The target is an OmpA-like domain-containing protein from Acetobacteraceae.

Target sequence: MRRALLALVILSAGLRDAAALTPTPVRQIHFDGWHARLDTAALAVLAQIAAEPPAGRWYVVEGFTDASVPPPHDRAMGLARARAAGAELIRLGIPAQLVHMRGYGATDPFSPPRGPAGMVDPAANRVTVWVCYADATICRDVRRSAP

Starting minibinder: MSALARIIKEIVRDFSDDDDDYEFAVFVRLDDGSFIAYFDDDELSDVDIDPDDDSEIEIYLLPRKKGDKKAELYLFRLRVSPDSAEILEIRRLR

A model of the two together, with the target as the first chain:
Amino acid sequence: MRRALLALVILSAGLRDAAALTPTPVRQIHFDGWHARLDTAALAVLAQIAAEPPAGRWYVVEGFTDASVPPPHDRAMGLARARAAGAELIRLGIPAQLVHMRGYGATDPFSPPRGPAGMVDPAANRVTVWVCYADATICRDVRRSAP
Amino acid sequence: MSALARIIKEIVRDFSDDDDDYEFAVFVRLDDGSFIAYFDDDELSDVDIDPDDDSEIEIYLLPRKKGDKKAELYLFRLRVSPDSAEILEIRRLR
Repeated sequence: MRRALLALVILSAGLRDAAALTPTPVRQIHFDGWHARLDTAALAVLAQIAAEPPAGRWYVVEGFTDASVPPPHDRAMGLARARAAGAELIRLGIPAQLVHMRGYGATDPFSPPRGPAGMVDPAANRVTVWVCYADATICRDVRRSAP
Repeated sequence: MSALARIIKEIVRDFSDDDDDYEFAVFVRLDDGSFIAYFDDDELSDVDIDPDDDSEIEIYLLPRKKGDKKAELYLFRLRVSPDSAEILEIRRLR
């Protein structure tokens, strides 16, 4: 039963049982402008993540922008944000080899961009941190080429 | 501070001369086609790119007054050596 539910998480489409169980914690931090600086709220979120023991875990850190940043610069800004958050996790004691950082900019690999080019959307300026387990498939392909 | 860092700081200062609500991003294009991004004057002081003598470097400046919905995009082509830098071309892309 439990293995079948985890297999449905692997498929990732319409994963109602996975959503109800949510085996992979995710946290977000936000940016209020064109920068990668971590404010007090962001530092608190990262400290909460790092307070959990890292054994058996790895961290996928993804950086995003809104569409006001034109490609390919949106990915570069996203990567700078992901690297800032990843560096803080490492400073807080997470082994660097467990921290995987990616920049997506305004594009999510599984969703089309929200809104037209040039669109300001403050909520899109964020980093997501996935706290992954050894068997969690939502996190499985951290070795894929970042664009 | 390198000549590259100094010329980039001068470029940014020329765009931000009104001081109060200006923000920017600078993207330096690397040889592999990727970018390093810098977002404030302190970060620009730490530019750690070691160009060959008489090399050409592209930088992109994305300046904006905070709150503005539009941003301009500028390309600067630079000629750079360890101790010198000059602007070869300025082009507005947006």

All structures and binding outcomes here come from computational prediction, and none has been measured experimentally.

## Variant 1: A37->P and F39->S

These binder substitutions greatly reduce predicted binding relative to the starting design, the first reference. Binder F39, in a loop, lies against target W34, H35, A36, M77 and A80, whereas serine keeps no steady contact. P37, in strand 2, gains contact with target M77 and A80, but binder E23 loses its hydrogen bond to the target W34 backbone and binder D40 its salt bridge to target R37. Proline lacks the backbone NH used in strand pairing, so either substitution could be responsible.

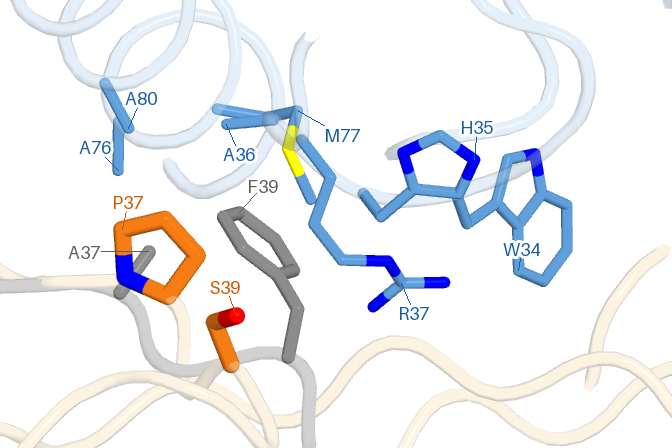
F39->S and A37->P near target W34, H35, M77 and A80, with old side chains in gray, new ones in orange and target residues in blue. Throughout, dashed lines are the polar contacts of just the one model drawn; only those that persist from model to model count as bonds in the text.

## Variant 2: K70->Y and L73->F

The model rates this variant more likely to bind, and it becomes the reference. The binder's loop residue K70 has no steady partner, while tyrosine rests on target G118 and M119. In strand 4, F73 keeps the leucine's contact with target H73 and adds P70. The backbones of binder K69 and A71 also form hydrogen bonds with those of target V120 and G118, respectively. Despite small contact losses elsewhere, the pair appears to help by covering more nonpolar surface and engaging another target loop.

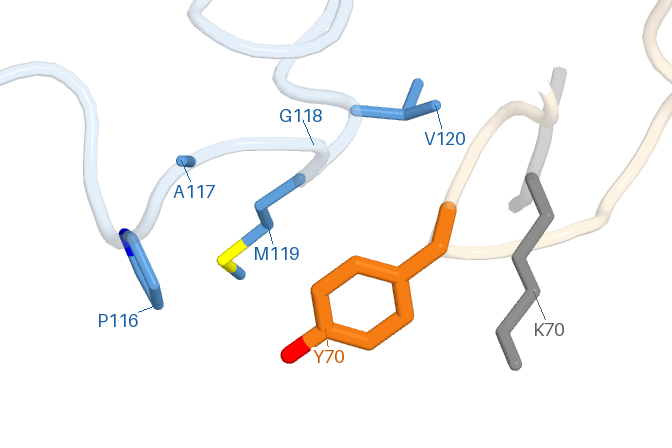
K70->Y beside target G118, M119 and V120.

## Variant 3: F24->L and A71->N

This variant scores far below the reference, and the model cannot place it reliably. Binder F24, in strand 1, only grazes target W34 in the reference, but A71 sits against that ring and bonds to the target G118 backbone. A larger, polar asparagine may fit poorly there, though the leucine's effect cannot be separated.

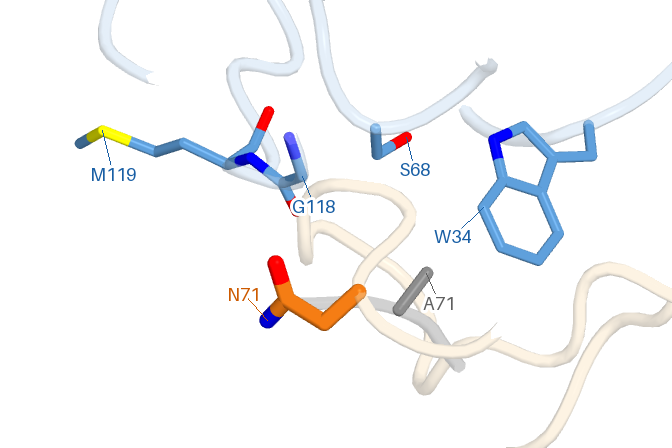
A71->N near target W34, S68 and G118, with the variant laid onto the reference pose.

## Variant 4: E23->R and A25->G

Predicted binding falls sharply, leaving no trustworthy pose. Both positions lie in the binder's first strand, where E23 touches target W34 and hydrogen-bonds to its backbone, and A25 just brushes target W34 and M77. Arginine reverses the charge and cannot accept a hydrogen bond as glutamate does, while glycine may loosen the strand.

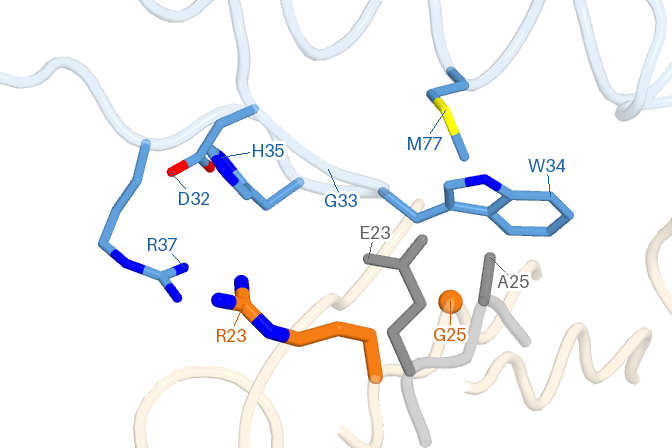
E23->R and A25->G near target W34, H35 and M77.

## Variant 5: F27->K and F39->Q

The pair is computed to be strongly unfavorable, and the binder's placement becomes uncertain. In the reference, F27 in strand 1 covers target H73, A76 and M77, and F39 adjoins it on target M77 and A80 while also reaching W34 and H35. Charged and polar replacements probably suit this largely nonpolar helix face poorly.

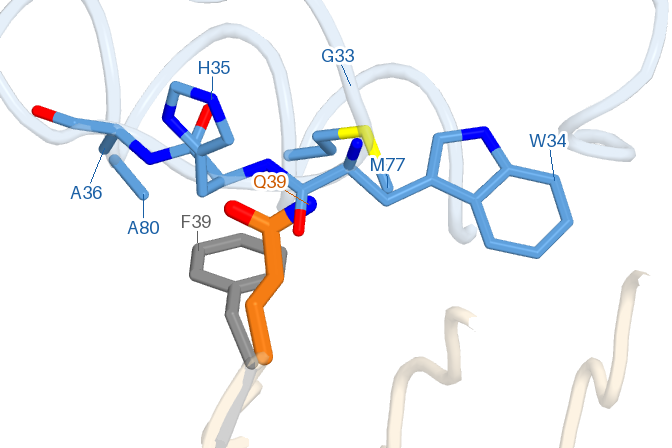
F39->Q near target W34, H35, M77 and A80, with the variant laid onto the reference pose.

## Variant 6: Y60->H and L62->Q

The variant is much less likely to bind, by the model, which finds no convincing arrangement for it. Both residues belong to the binder's third strand, with Y60 against target H73 and L62 against target W34 and V69. A smaller ring and a polar amide plausibly give these residues less hydrophobic cover.

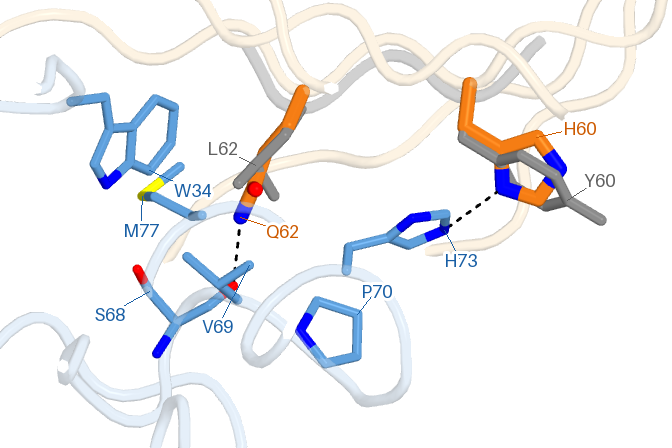
L62->Q and Y60->H near target W34, V69 and H73.

## Variant 7: Y60->G and L62->F

These substitutions are predicted to destabilize the complex severely, again without a dependable pose. Glycine removes the binder side chain that meets target H73 and may weaken the strand. Phenylalanine keeps position 62 hydrophobic, but its shape may suit target W34 and V69 less well than leucine's.

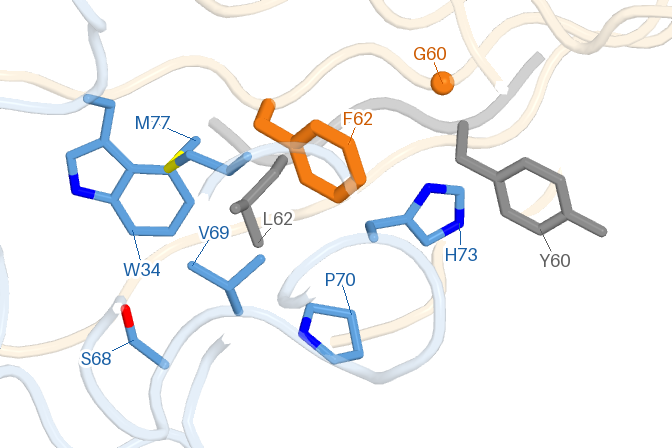
L62->F and Y60->G near target W34, V69 and H73.

## Variant 8: F39->Q and L62->S

Predicted binding is greatly reduced. Binder Q39 retains target H35 and hydrogen-bonds to the A36 backbone, but gives up W34, M77 and A80. Binder S62 leaves target W34 and scarcely reaches V69, and the salt bridge to target R37 disappears. Binder A25 and F27 pick up contact with target W34, yet neither this nor the new hydrogen bond seems to replace the lost packing.

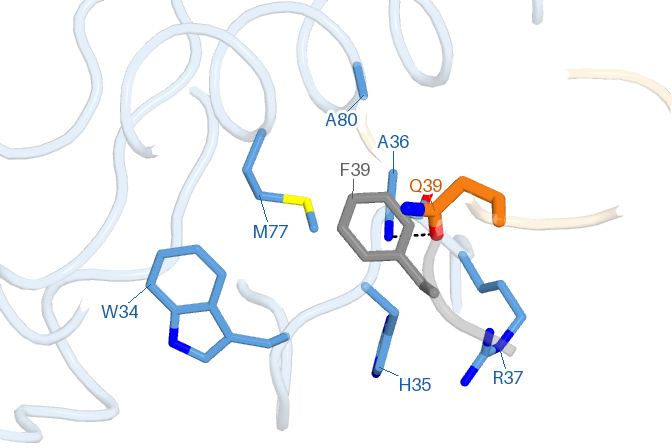
F39->Q among target W34, H35, A36, M77 and A80.

## Variant 9: A25->F and F35->N

The model places this variant far below the reference and settles on no credible complex. Binder A25 is at the edge of contact with target W34 and M77, where a phenyl ring may be too bulky. In strand 2, asparagine removes the ring that lies on target P72 and H73. Crowding, lost packing or both could explain the result.

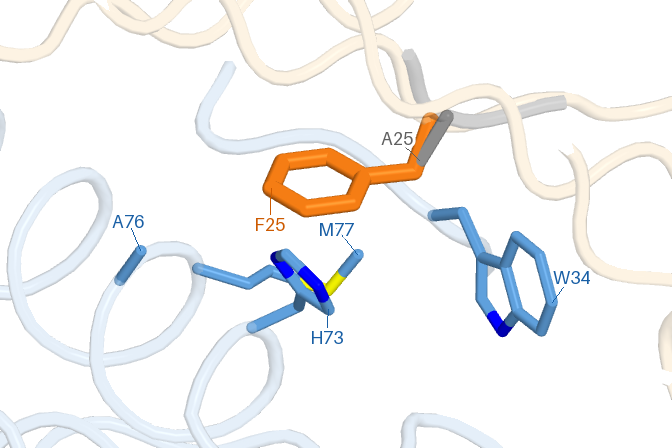
A25->F near target W34, H73, A76 and M77.

## Variant 10: E23->D and F24->N

Predicted binding is essentially unchanged, and the reference stays. The shorter D23 still touches target W34 but loses the backbone hydrogen bond, while N24 is as peripheral as the phenylalanine. Binder A71 slips off target W34, binder A37 meets target A76, and binder R64 bonds to the target D32 backbone. The E23 hydrogen bond thus looks dispensable here, perhaps because new contacts offset it.

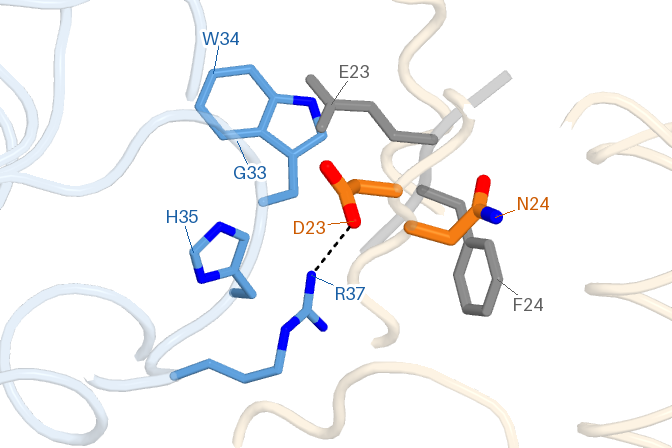
E23->D and F24->N near target G33, W34 and H35.

## Variant 11: F24->Y and P63->I

Predicted binding improves, making this the new reference. Both binder positions only skim target W34, before and after. Binder L62 gains contact with target P70, but binder A71 loses its hydrogen bond to target G118 and binder R94 its contact there. The contacts do not explain the improvement. One possibility is that isoleucine supports strand 3 better than proline does.

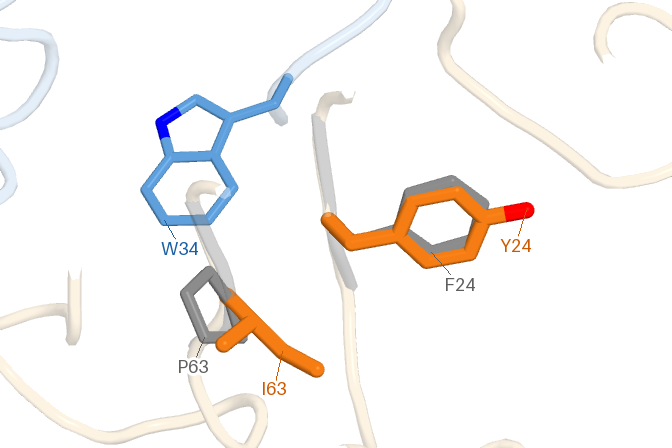
F24->Y and P63->I beside target W34.

## Variant 12: F35->Y and F76->I

This pair is computed to be favorable and is carried forward as the reference. Binder Y35 lies on target P72 and H73 just as phenylalanine does, and position 76, in strand 4, has no steady target contact with either side chain. With the same partners throughout, the source of the gain is unclear and may lie within the binder's own fold.

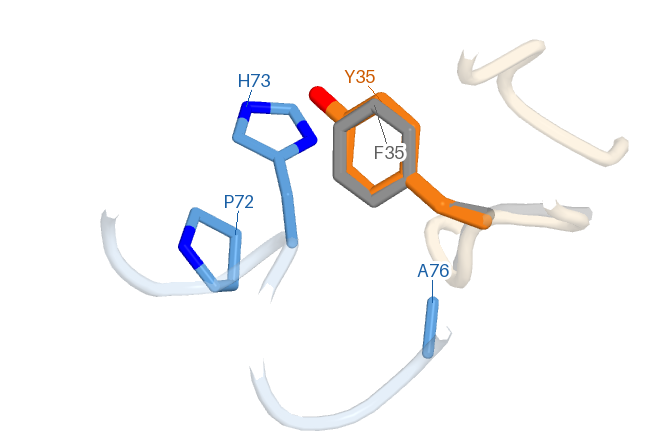
F35->Y beside target P72, H73 and A76.

## Variant 13: F39->S and A71->G

The variant scores about level with the reference and is not kept. Binder S39 gives up target M77 and A80 but retains H35 and hydrogen-bonds to the W34 backbone. G71 makes only glancing contact with target W34, which the alanine rests on, and binder E43 gains a salt bridge to target R37. These polar contacts may compensate for the missing ring. Serine 39 is therefore tolerated here, which suggests that the loss in variant 1 depends on P37 or on the earlier background.

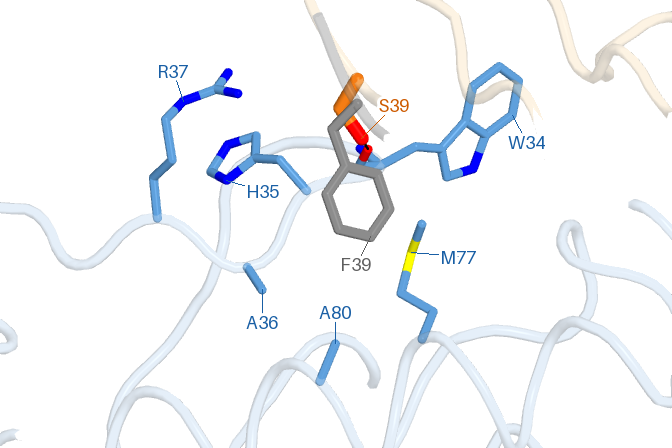
F39->S among target W34, H35, R37, M77 and A80.

## Variant 14: E23->T and F39->I

By the model, binding becomes far less likely. Binder T23 stays against target W34 without the backbone hydrogen bond, and I39 keeps target W34 and H35 but falls short of M77 and A80. Similar losses are tolerated separately in variants 10 and 13. Here they coincide and no new contact appears, which may explain the difference.

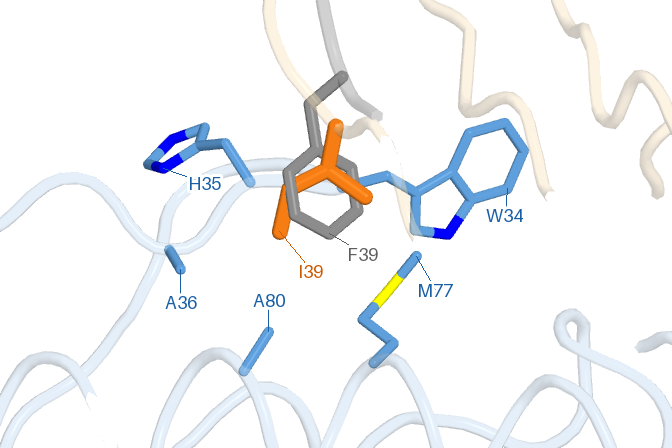
F39->I near target W34, H35, M77 and A80.

## Variant 15: D40->E and L62->N

The combination is predicted to be strongly destabilizing. In the binder loop, E40 preserves the salt bridge to target R37 and also lies along that side chain. N62 keeps target W34 but trades V69 for a hydrogen bond to the S68 backbone, while binder R94 loses its own bond to that backbone. Since the charge pair survives, replacing the leucine is the likelier cause.

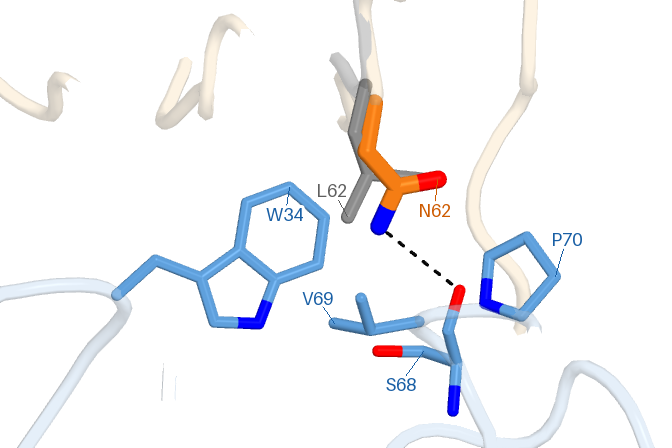
L62->N among target W34, S68, V69 and P70.

## Variant 16: F27->S and L62->F

This variant scores well below the reference, a large loss. Binder S27 touches and hydrogen-bonds to target H73 but loses A76. F62 extends beyond the leucine's partners, target W34 and V69, to P70, H73 and M77, and binder A25 and A37 also gain contacts. A longer list of partners need not mean a better fit, and the ring at 62 apparently cannot stand in for the one removed at 27.

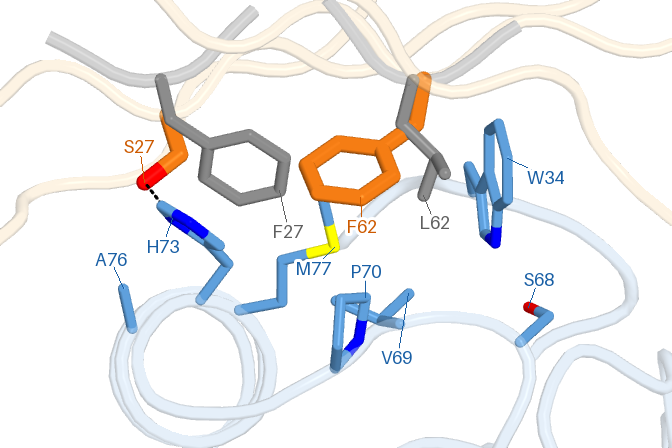
L62->F and F27->S near target W34, V69, P70, H73 and M77.

## Variant 17: Y35->M and F39->L

Predicted binding drops steeply. Binder M35 keeps target H73 but exchanges P72 for A76, and L39 holds target H35 and M77 while losing W34 and A80. Both replacements are hydrophobic, so shape probably matters: flat rings may cover the target's proline and tryptophan better than aliphatic chains do.

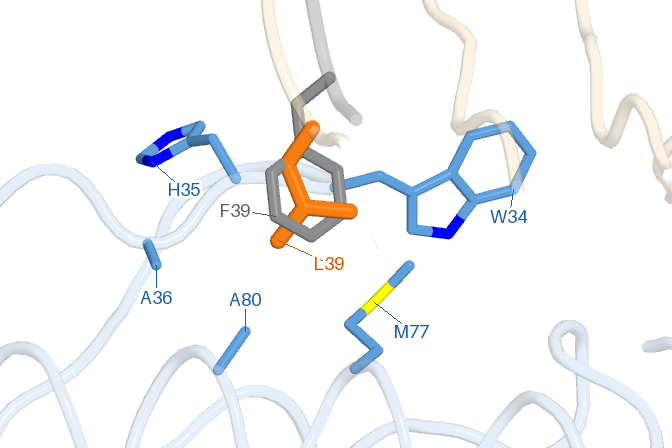
F39->L near target W34, H35, M77 and A80.

## Variant 18: F27->L and L62->E

The model judges this pair highly unfavorable and yields no reliable pose. Leucine at binder position 27 offers less surface to target H73 and A76 than phenylalanine. Glutamate at 62 would bring a charge against nonpolar target W34 and V69, where shedding its water is likely to be costly.

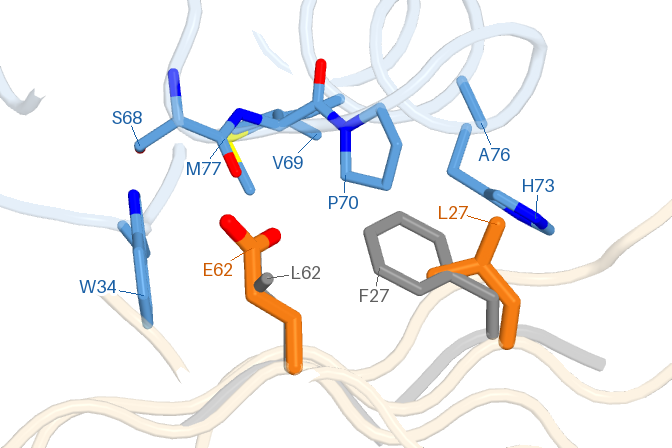
L62->E and F27->L near target W34, V69, H73 and A76, with the variant laid onto the reference pose.

## The final design

The best design is variant 12, which carries F24->Y, F35->Y, P63->I, K70->Y, L73->F and F76->I. It has a confidently modelled interface and is predicted to bind far better than the starting design.

Final sequence: MSALARIIKEIVRDFSDDDDDYEYAVFVRLDDGSYIAYFDDDELSDVDIDPDDDSEIEIYLLIRKKGDKYAEFYLIRLRVSPDSAEILEIRRLR

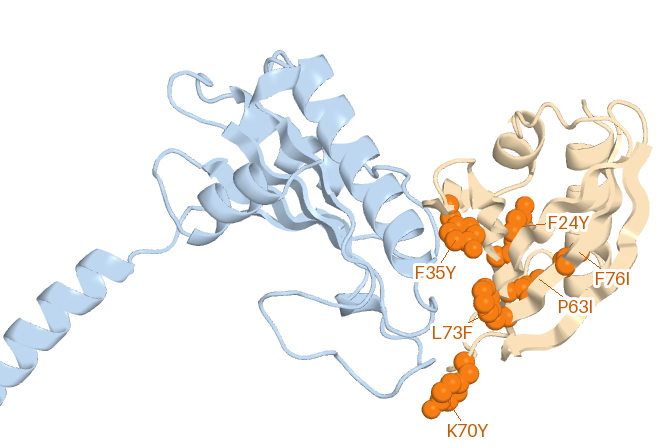
The whole final complex, with the target in pale blue, the binder in pale orange and side chains that differ from the start as orange spheres.

## What the target asks of a binder

The predictions favor hydrophobic cover around target W34 and H73, though every substitution comes in a pair and assignments to single positions are inferences. Around target H73, the preferred binder residues are aromatic: F27, Y35, Y60 and F73, which between them also reach target P70, P72 and A76. Leucine is favored at binder position 62, against target W34 and V69, since every variant replacing it has much lower predicted binding.

Binder F39 links target W34 and H35 to M77 and A80 and is the safest choice there, with serine tolerated in one setting that adds polar contacts. Around target W34, the model is comfortable with an acidic residue at binder position 23, alanine at 25 and a small residue at 71. At the edges, binder D40 pairs with target R37, Y70 covers target G118 and M119, and K69 bonds through its backbone to target V120. Binder R64 spans target W34 and V120, and R94 bonds to the target S68 backbone. Y24, I63 and I76 are worth keeping as parts of favorable pairs, despite little or no target contact.

The predictions argue against polar or charged residues at binder positions 27 and 62, against swapping interface rings for aliphatic chains, and probably against proline or glycine in the contacting strands. A new hydrogen bond seldom makes up for lost hydrophobic packing in these models.